Student: An isoleucine on one strand of our target, N-acetylglutamate synthase, meets all three CDR loops of the starting nanobody.

The target sequence is: MPTYHNKIFRPVQNTGNGETSSETRFHYQQSGNILSAAYQGGRIIQGHLLGLVDESGCIDMVYHQINDRGEIMTGKCHSIPEILPNGKIRLHEKWAWTSGDMSEGYSVIEEV

The starting nanobody is: ELQLVESGGGLVQAGGSLTVSCAASGFTGDSLLSGWSRQAPGKERELVAAIWSGGSLAYADTVKGRFTISRDNAKNTLYLQMNSLKPEDTAMYYCAKVVVEDRRNVFYWGQGTQVTVSG

This is the structural model for those sequences.
């Protein structure tokens, strides 16, 4: 049951020094349990993630992106899916930078 | 059987403090995520504070340093201590727990407790 293939997500909430904004869009692709996505918008010029989806739909991923100051930022993220009443997916995400100040944060993104 | 019941909301003056509680009943396993979200009229529900499995904490930027989430596992109760309250903290506060049932993530939500901060 691939739940993410060809889905687009938008940010709902982020914390700390996260770089997403209301303009950011995530374009998810999935083959079996392997998830990939390209994303851009806001402070993010170009971003990419690669992850593994478990049997419950949770995702463990690593990501890298180029921000509007030309810096390469890397991180890791764990996502827990919530299926909304309308059938769309909201992802609750715990992220951490693996570059820069190594800070952590939380984000929510929702299927468009 | 599975229930989350919030309590402790009310009217409080700006600058004041309030603790809301969430009593959980019927839950037998570990939670992937437990936390508090809030929704003001006309706004989307937003995360306020959360405890992830393994004990990591998260706070929305708007409450960091003012709110503290905690839990009492013996009483199966989640707390949110809210200090230095502002009128913009006025919202319905919802408790949530996420558990795995039949290999699926299931989100349980309470009915909410109203917090009103007068200026």
């Amino acid at each position: 049951m691939p739940t993410y293939h060809n889905k687009i997500f938008r940010p709902v909430q982020n914390t700390g020094n996260g770089e997403t904004s209301s303009e950011t869009r995530f374009h998810y692709q999935q083959s079996g349990n392997i998830l990939s996505a390209a994303y851009q918008g806001g402070r993010i010029i170009q971003g990419h993630l690669l992850g593994l989806v478990d049997e419950s739909g949770c995702i463990d991923m690593v990501y890298h992106q180029i921000n509007d100051r030309g810096e390469i930022m890397t991180g890791k993220c764990h996502s827990i899916p919530e299926i909304l009443p309308n059938g769309k997916i909201r992802l609750h995400e715990k992220w951490a930078w693996t570059s820069g100040d190594m800070s952590e944060g939380y984000s929510v993104i929702e299927e468009v | 059987e599975l229930q989350l019941v919030e309590s402790g909301g009310g009217l409080v003056q700006a600058g004041g403090s309030l603790t809301v509680s969430c009593a959980a009943s019927g839950f037998t396993g570990d939670s992937l995520l437990s936390g508090w979200s809030r929704q003001a009229p006309g706004k989307e529900r937003e995360l306020v504070a959360a405890i992830w499995s393994g004990g990591s904490l998260a706070y929305a930027d708007t409450v960091k340093g003012r709110f503290t989430i905690s839990r009492d596992n013996a009483k199966n109760t989640l707390y949110l201590q809210m200090n230095s309250l502002k009128p913009e903290d006025t919202a319905m506060y919802y408790c949530a727990k996420v558990v795995v049932e039949d290999r699926r993530n299931v989100f349980y939500w309470g009915q909410g407790t109203q917090v009103t901060v007068s200026g």

What surrounds that residue?

Tutor: It is target Ile80, numbering each chain sequentially rather than by an antibody scheme. Binder Leu32, Trp52, Asn105 and Phe107 gather around it, while the framework reaches target Arg10, Gln13 and Tyr106. All structures and binding effects here are computed predictions, not laboratory measurements.

Student: Does Trp52Gln, in the binder's CDR2, tend to improve or spoil binding?

Tutor: It is predicted to spoil it badly. The tryptophan lies against target Ile80, Glu93, Lys94 and Tyr106, whereas the mutant finds no reliable placement. A smaller, polar amide probably cannot replace that broad ring.

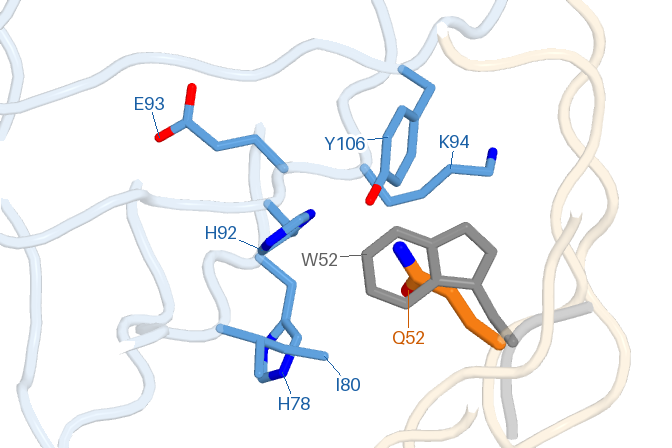
Trp52Gln, with the old side chain gray, the new one orange, and target residues including Ile80, Lys94 and Tyr106 blue. These views use one predicted model apiece and draw its polar contacts as dashes; only those that persist from model to model count as bonds in the text.

Student: Does Val106Tyr in CDR3 cost us anything?

Tutor: No, predicted binding holds, and the incumbent stays. Neither side chain makes lasting contact with the target, which may explain the tolerance, although binder Asn105 slips off target Ile80.

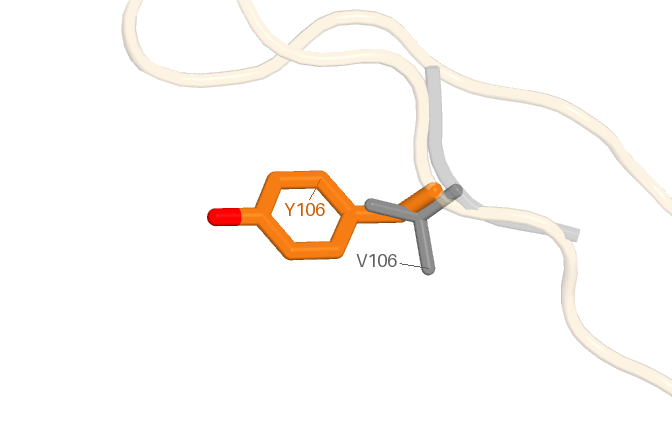
Val106Tyr, with no target residue near enough to draw.

Student: Does Arg104Lys in CDR3 improve binding, or is it a liability?

Tutor: Neither; it is modelled as neutral and is not kept. Both residues are positive and only graze target Ser56, so little changes.

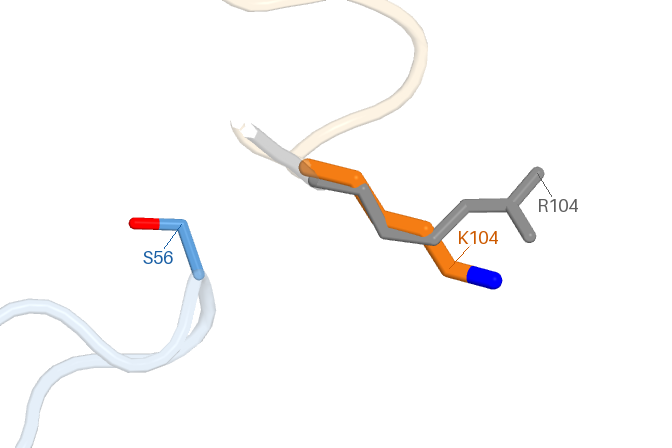
Arg104Lys beside target Ser56.

Student: True or false: compared with the incumbent, Ser56Arg in the binder's CDR2 changes binding very little.

Tutor: False; predicted binding deteriorates. The serine brushes target Lys94, and with arginine the complex has no dependable arrangement. A long, positive side chain may be unwelcome beside that lysine.

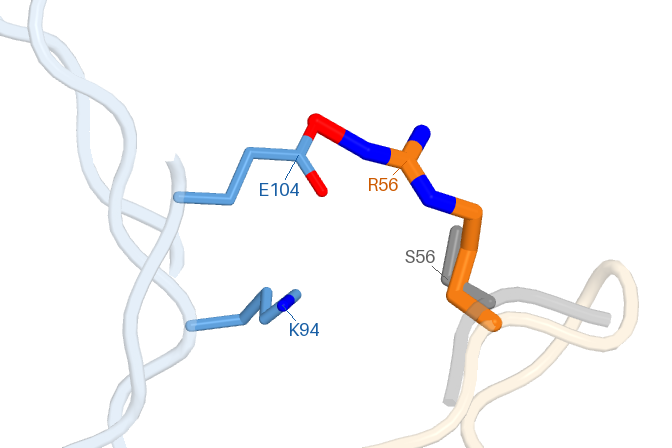
Binder Ser56Arg with target Lys94 and Glu104.

Student: Is Asn105Ala in CDR3 likely to help or harm binding?

Tutor: It is predicted to help greatly, and this mutant becomes the incumbent. Asparagine hydrogen-bonds to target Ser56, including its backbone, and leans on target Ile80. Alanine makes a backbone-to-backbone hydrogen bond with that serine and rests against target Pro81. Elsewhere, binder Trp52 gains target His92, while binder Leu32 leaves Ile80. The small methyl group plausibly lets the loop sit more snugly, with no polar amide to accommodate.

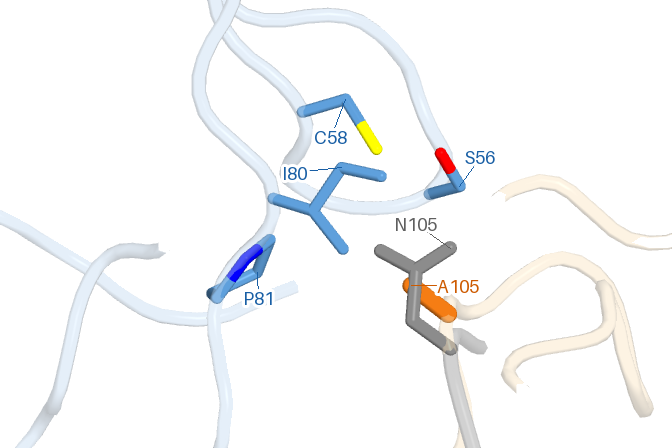
Asn105Ala with target Ser56, Cys58, Ile80 and Pro81.

Student: Do we give up any binding with Trp52Asp?

Tutor: Yes, predicted binding is plainly weaker. Tryptophan covers target Ile80, His92, Glu93, Lys94 and Tyr106; aspartate holds none of them steadily. Binder Leu33 picks up Ile80 and binder Ser56 bonds to Lys94, without making up the difference. As with glutamine, losing the large ring is the likely cause.

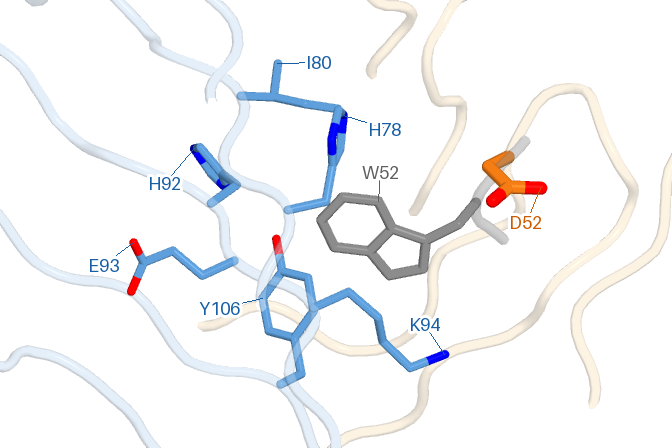
Trp52Asp with target residues including Ile80, His92, Glu93 and Tyr106.

Student: Is Phe107Trp in CDR3 an improvement or a liability?

Tutor: It improves predicted binding and joins Ala105 in the incumbent. Tryptophan keeps phenylalanine's contacts with target Ile80, Pro81, Glu82 and His92, and adds a hydrogen bond to the Pro81 backbone, which a phenyl ring cannot donate. Binder Leu33 also meets target Ile80, binder Trp52 reaches target His78, and binder Ser56 bonds to target Lys94, although binder Trp109 loses Glu82. The benefit may come from both the new bond and this wider adjustment.

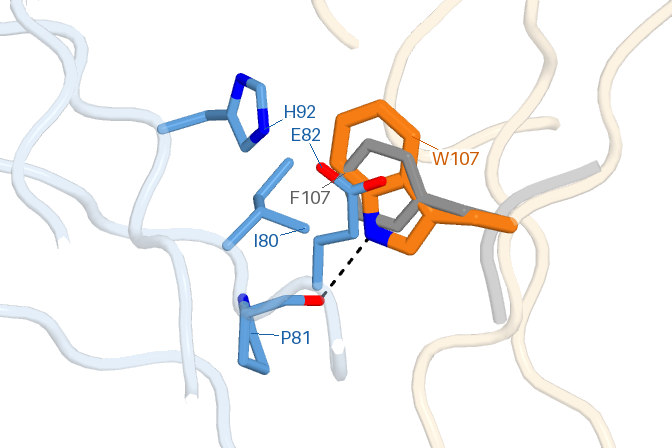
Phe107Trp with target Ile80, Pro81, Glu82 and His92.

Student: True or false: binder Ser56Thr makes little difference against the incumbent.

Tutor: True, by the prediction, so serine stays. Its hydrogen bond to target Lys94 gives way to a packing contact, and binder Trp109 regains its bond to target Glu82. The exchange appears roughly even.

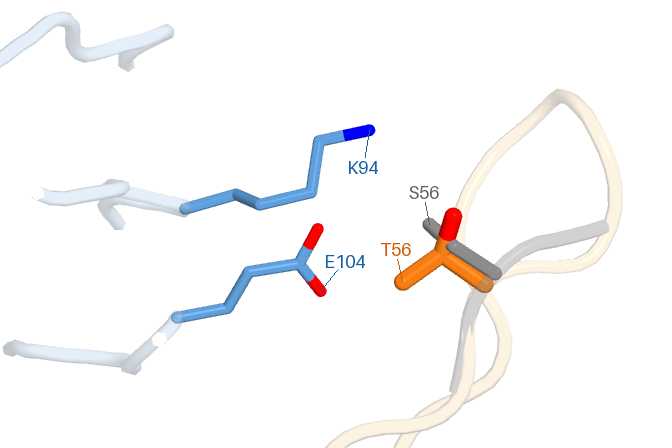
Binder Ser56Thr with target Lys94 and Glu104.

Student: Would Trp107His tend to strengthen or spoil binding?

Tutor: It is expected to spoil it severely. Of tryptophan's target partners, histidine retains only Glu82. The framework also loses salt bridges, from binder Glu44 to target Arg10 and Arg90, and from binder Arg45 to target Glu82. The smaller, more polar ring seems unable to anchor this patch, with effects well beyond its own loop.

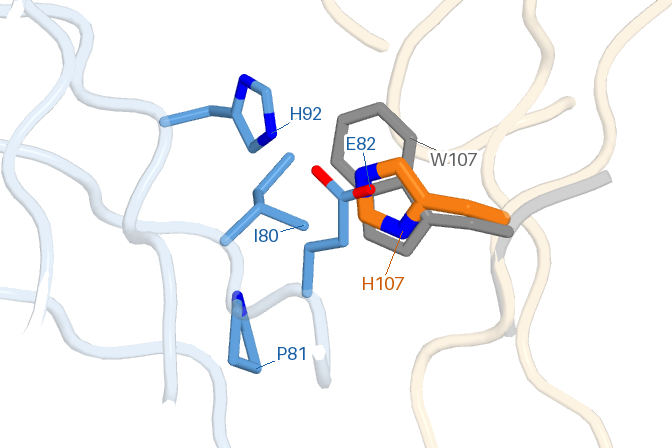
Trp107His with target Ile80, Pro81, Glu82 and His92.

Student: Does Arg103Gly in CDR3 carry a cost?

Tutor: No, computed binding holds, though the incumbent remains. Arginine's salt bridge with target Glu55 disappears, and glycine only skims target Glu55 and Ser56. That bridge apparently contributes little, as often happens when water competes for the charges.

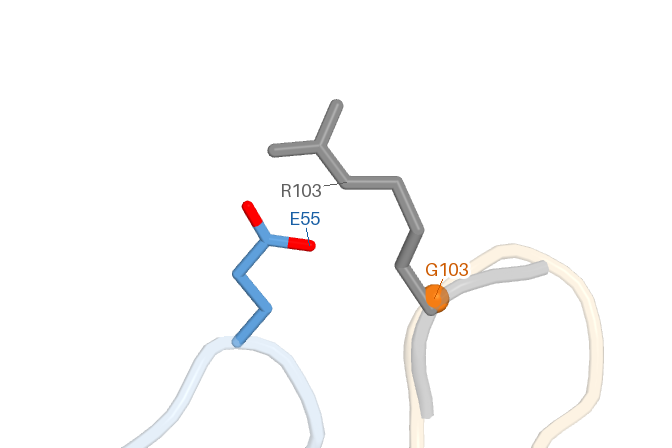
Arg103Gly beside target Glu55.

Student: Is Arg103Gln an asset or a liability?

Tutor: Neither; it is neutral in the prediction and is not adopted. Glutamine likewise trades the bridge for faint contact with target Glu55 and Ser56. Taken with glycine, this suggests that neither charge nor length matters much here.

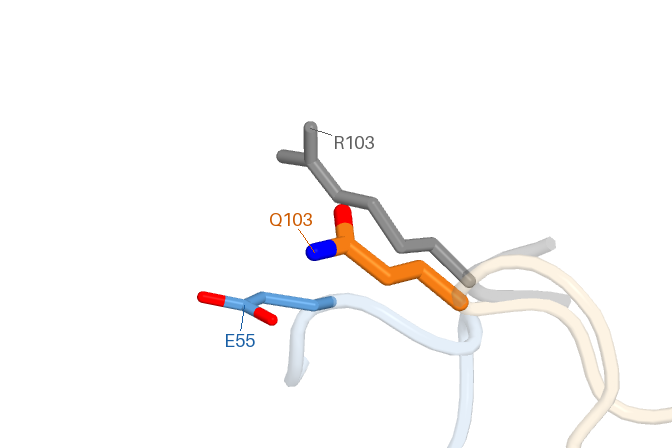
Arg103Gln beside target Glu55.

Student: True or false: Trp107Arg leaves binding close to the incumbent's.

Tutor: False; modelled binding deteriorates sharply. Tryptophan's fit over target Ile80, Pro81, Glu82 and His92 is replaced by no trustworthy docking at all. Arginine could in principle pair with the glutamate, but a flexible, charged chain is probably a poor substitute for a rigid aromatic face.

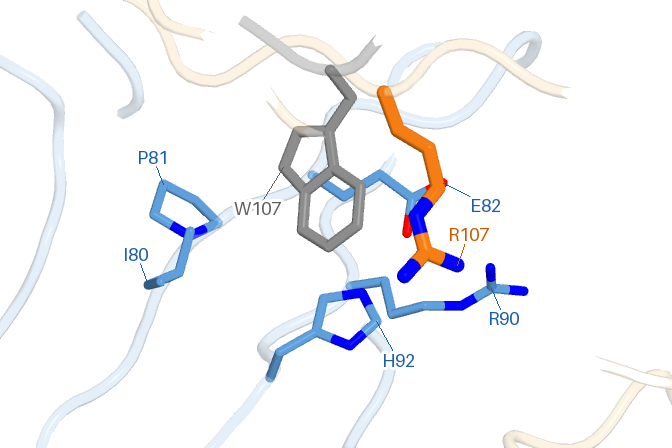
Trp107Arg with target Ile80, Pro81, Glu82, Arg90 and His92.

Student: Does binder Ser56Asp tend to improve or spoil binding to the target?

Tutor: It seems to do neither in the prediction, and serine is retained. The hydrogen bond to target Lys94 becomes a salt bridge, but the aspartate also sits near negatively charged target Glu104. Attraction and repulsion may cancel.

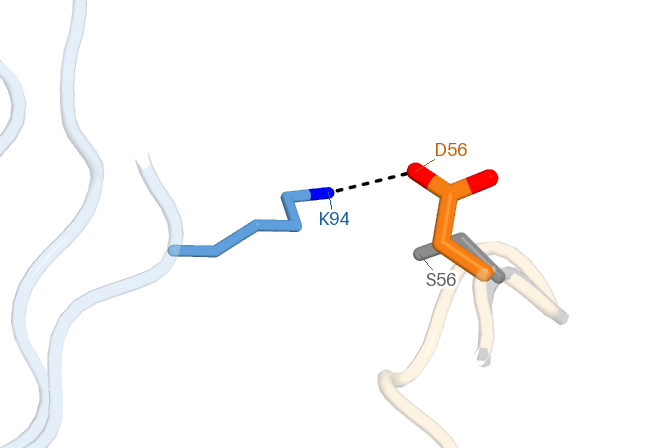
Binder Ser56Asp beside target Lys94.

Student: Does Trp107Tyr cost us any binding?

Tutor: Yes, the predicted loss is large. Tyrosine still lies against target Ile80, Pro81, Glu82 and His92, but hydrogen-bonds to the backbone of Ile80 instead of Pro81. Binder Leu32 regains Ile80, while binder Glu44 loses its bridges to target Arg10 and Arg90, along with its unfavorable proximity to target Glu110. Satisfying the hydroxyl may shift the whole nanobody; the local contacts alone do not explain so large a drop.

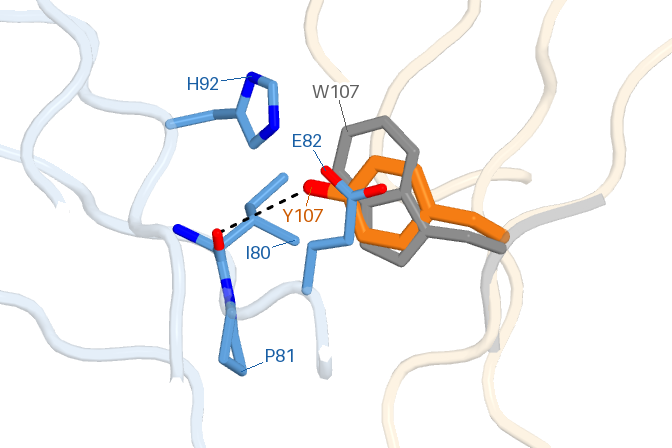
Trp107Tyr with target Ile80, Pro81, Glu82 and His92.

Student: Does Tyr59Phe in CDR2 improve binding or work against it?

Tutor: Neither; the computed effect is neutral, and the incumbent stands. Either ring only brushes target Thr15, so the hydroxyl looks dispensable. Binder Trp109 recovers its hydrogen bond and packing with target Glu82, without evident benefit.

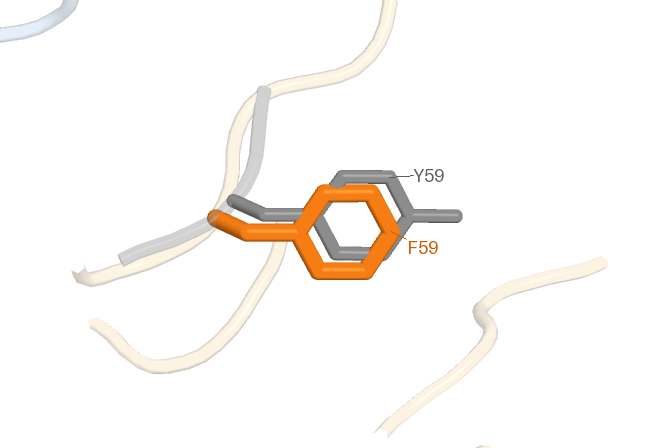
Tyr59Phe, with no target residue close enough to show.

Student: True or false: Arg104Tyr hardly alters binding relative to the incumbent.

Tutor: False; binding is predicted to weaken. Arginine has only glancing contact with target Ser56, whereas tyrosine rests on target Met1 and bonds to its backbone. These added contacts do not explain the decline.

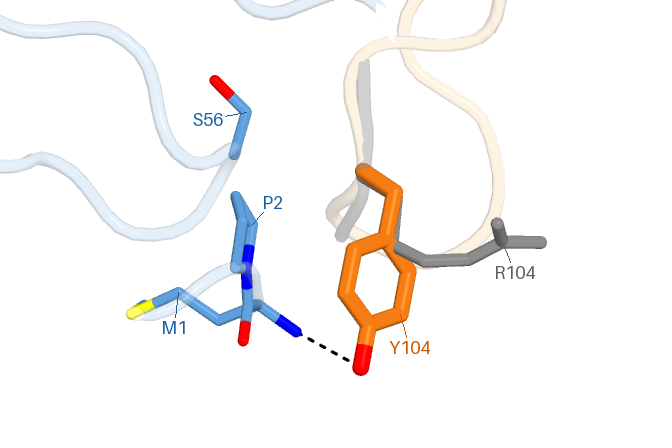
Arg104Tyr with target Met1, Pro2 and Ser56.

Student: Which design comes out best overall?

Tutor: Asn105Ala + Phe107Trp, which has a confidently modelled interface and is predicted to bind far better than the start.

Its sequence is: ELQLVESGGGLVQAGGSLTVSCAASGFTGDSLLSGWSRQAPGKERELVAAIWSGGSLAYADTVKGRFTISRDNAKNTLYLQMNSLKPEDTAMYYCAKVVVEDRRAVWYWGQGTQVTVSG

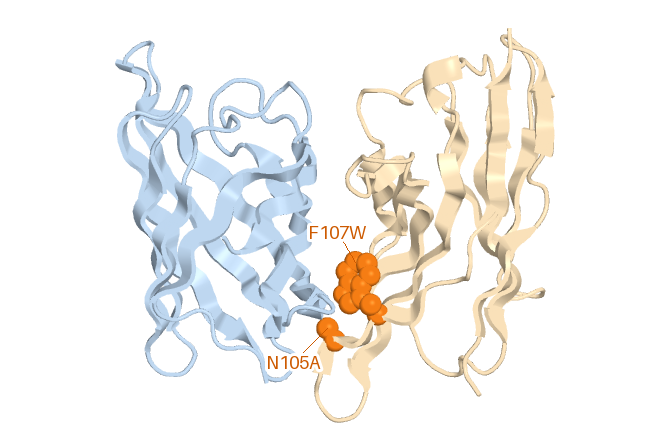
The whole complex, with the target pale blue, the binder pale orange and the Asn105Ala + Phe107Trp side chains as orange spheres.

Student: What does this target want from a binder?

Tutor: The predictions favor tryptophans at binder positions 52 and 107, spread over the strands around target Ile80 and His92. Trp52 extends to target Lys94 and Tyr106, and Trp107 bonds to the backbone of target Pro81. They also favor a small alanine at binder position 105, beside that proline, with its backbone bonded to target Ser56. In the best design, framework Glu44 and Arg45 add salt bridges, though no edit tests them directly.

On the binder, the predictions argue against glutamine or aspartate at 52, histidine, arginine or tyrosine at 107, arginine at 56 and tyrosine at 104. Position 56 accepts small polar or acidic residues, 104 accepts lysine, and 59, 103 and 106 tolerate the substitutions tried. Well-fitted aromatic surface at the center appears to count for more than an extra charge pair at the edge.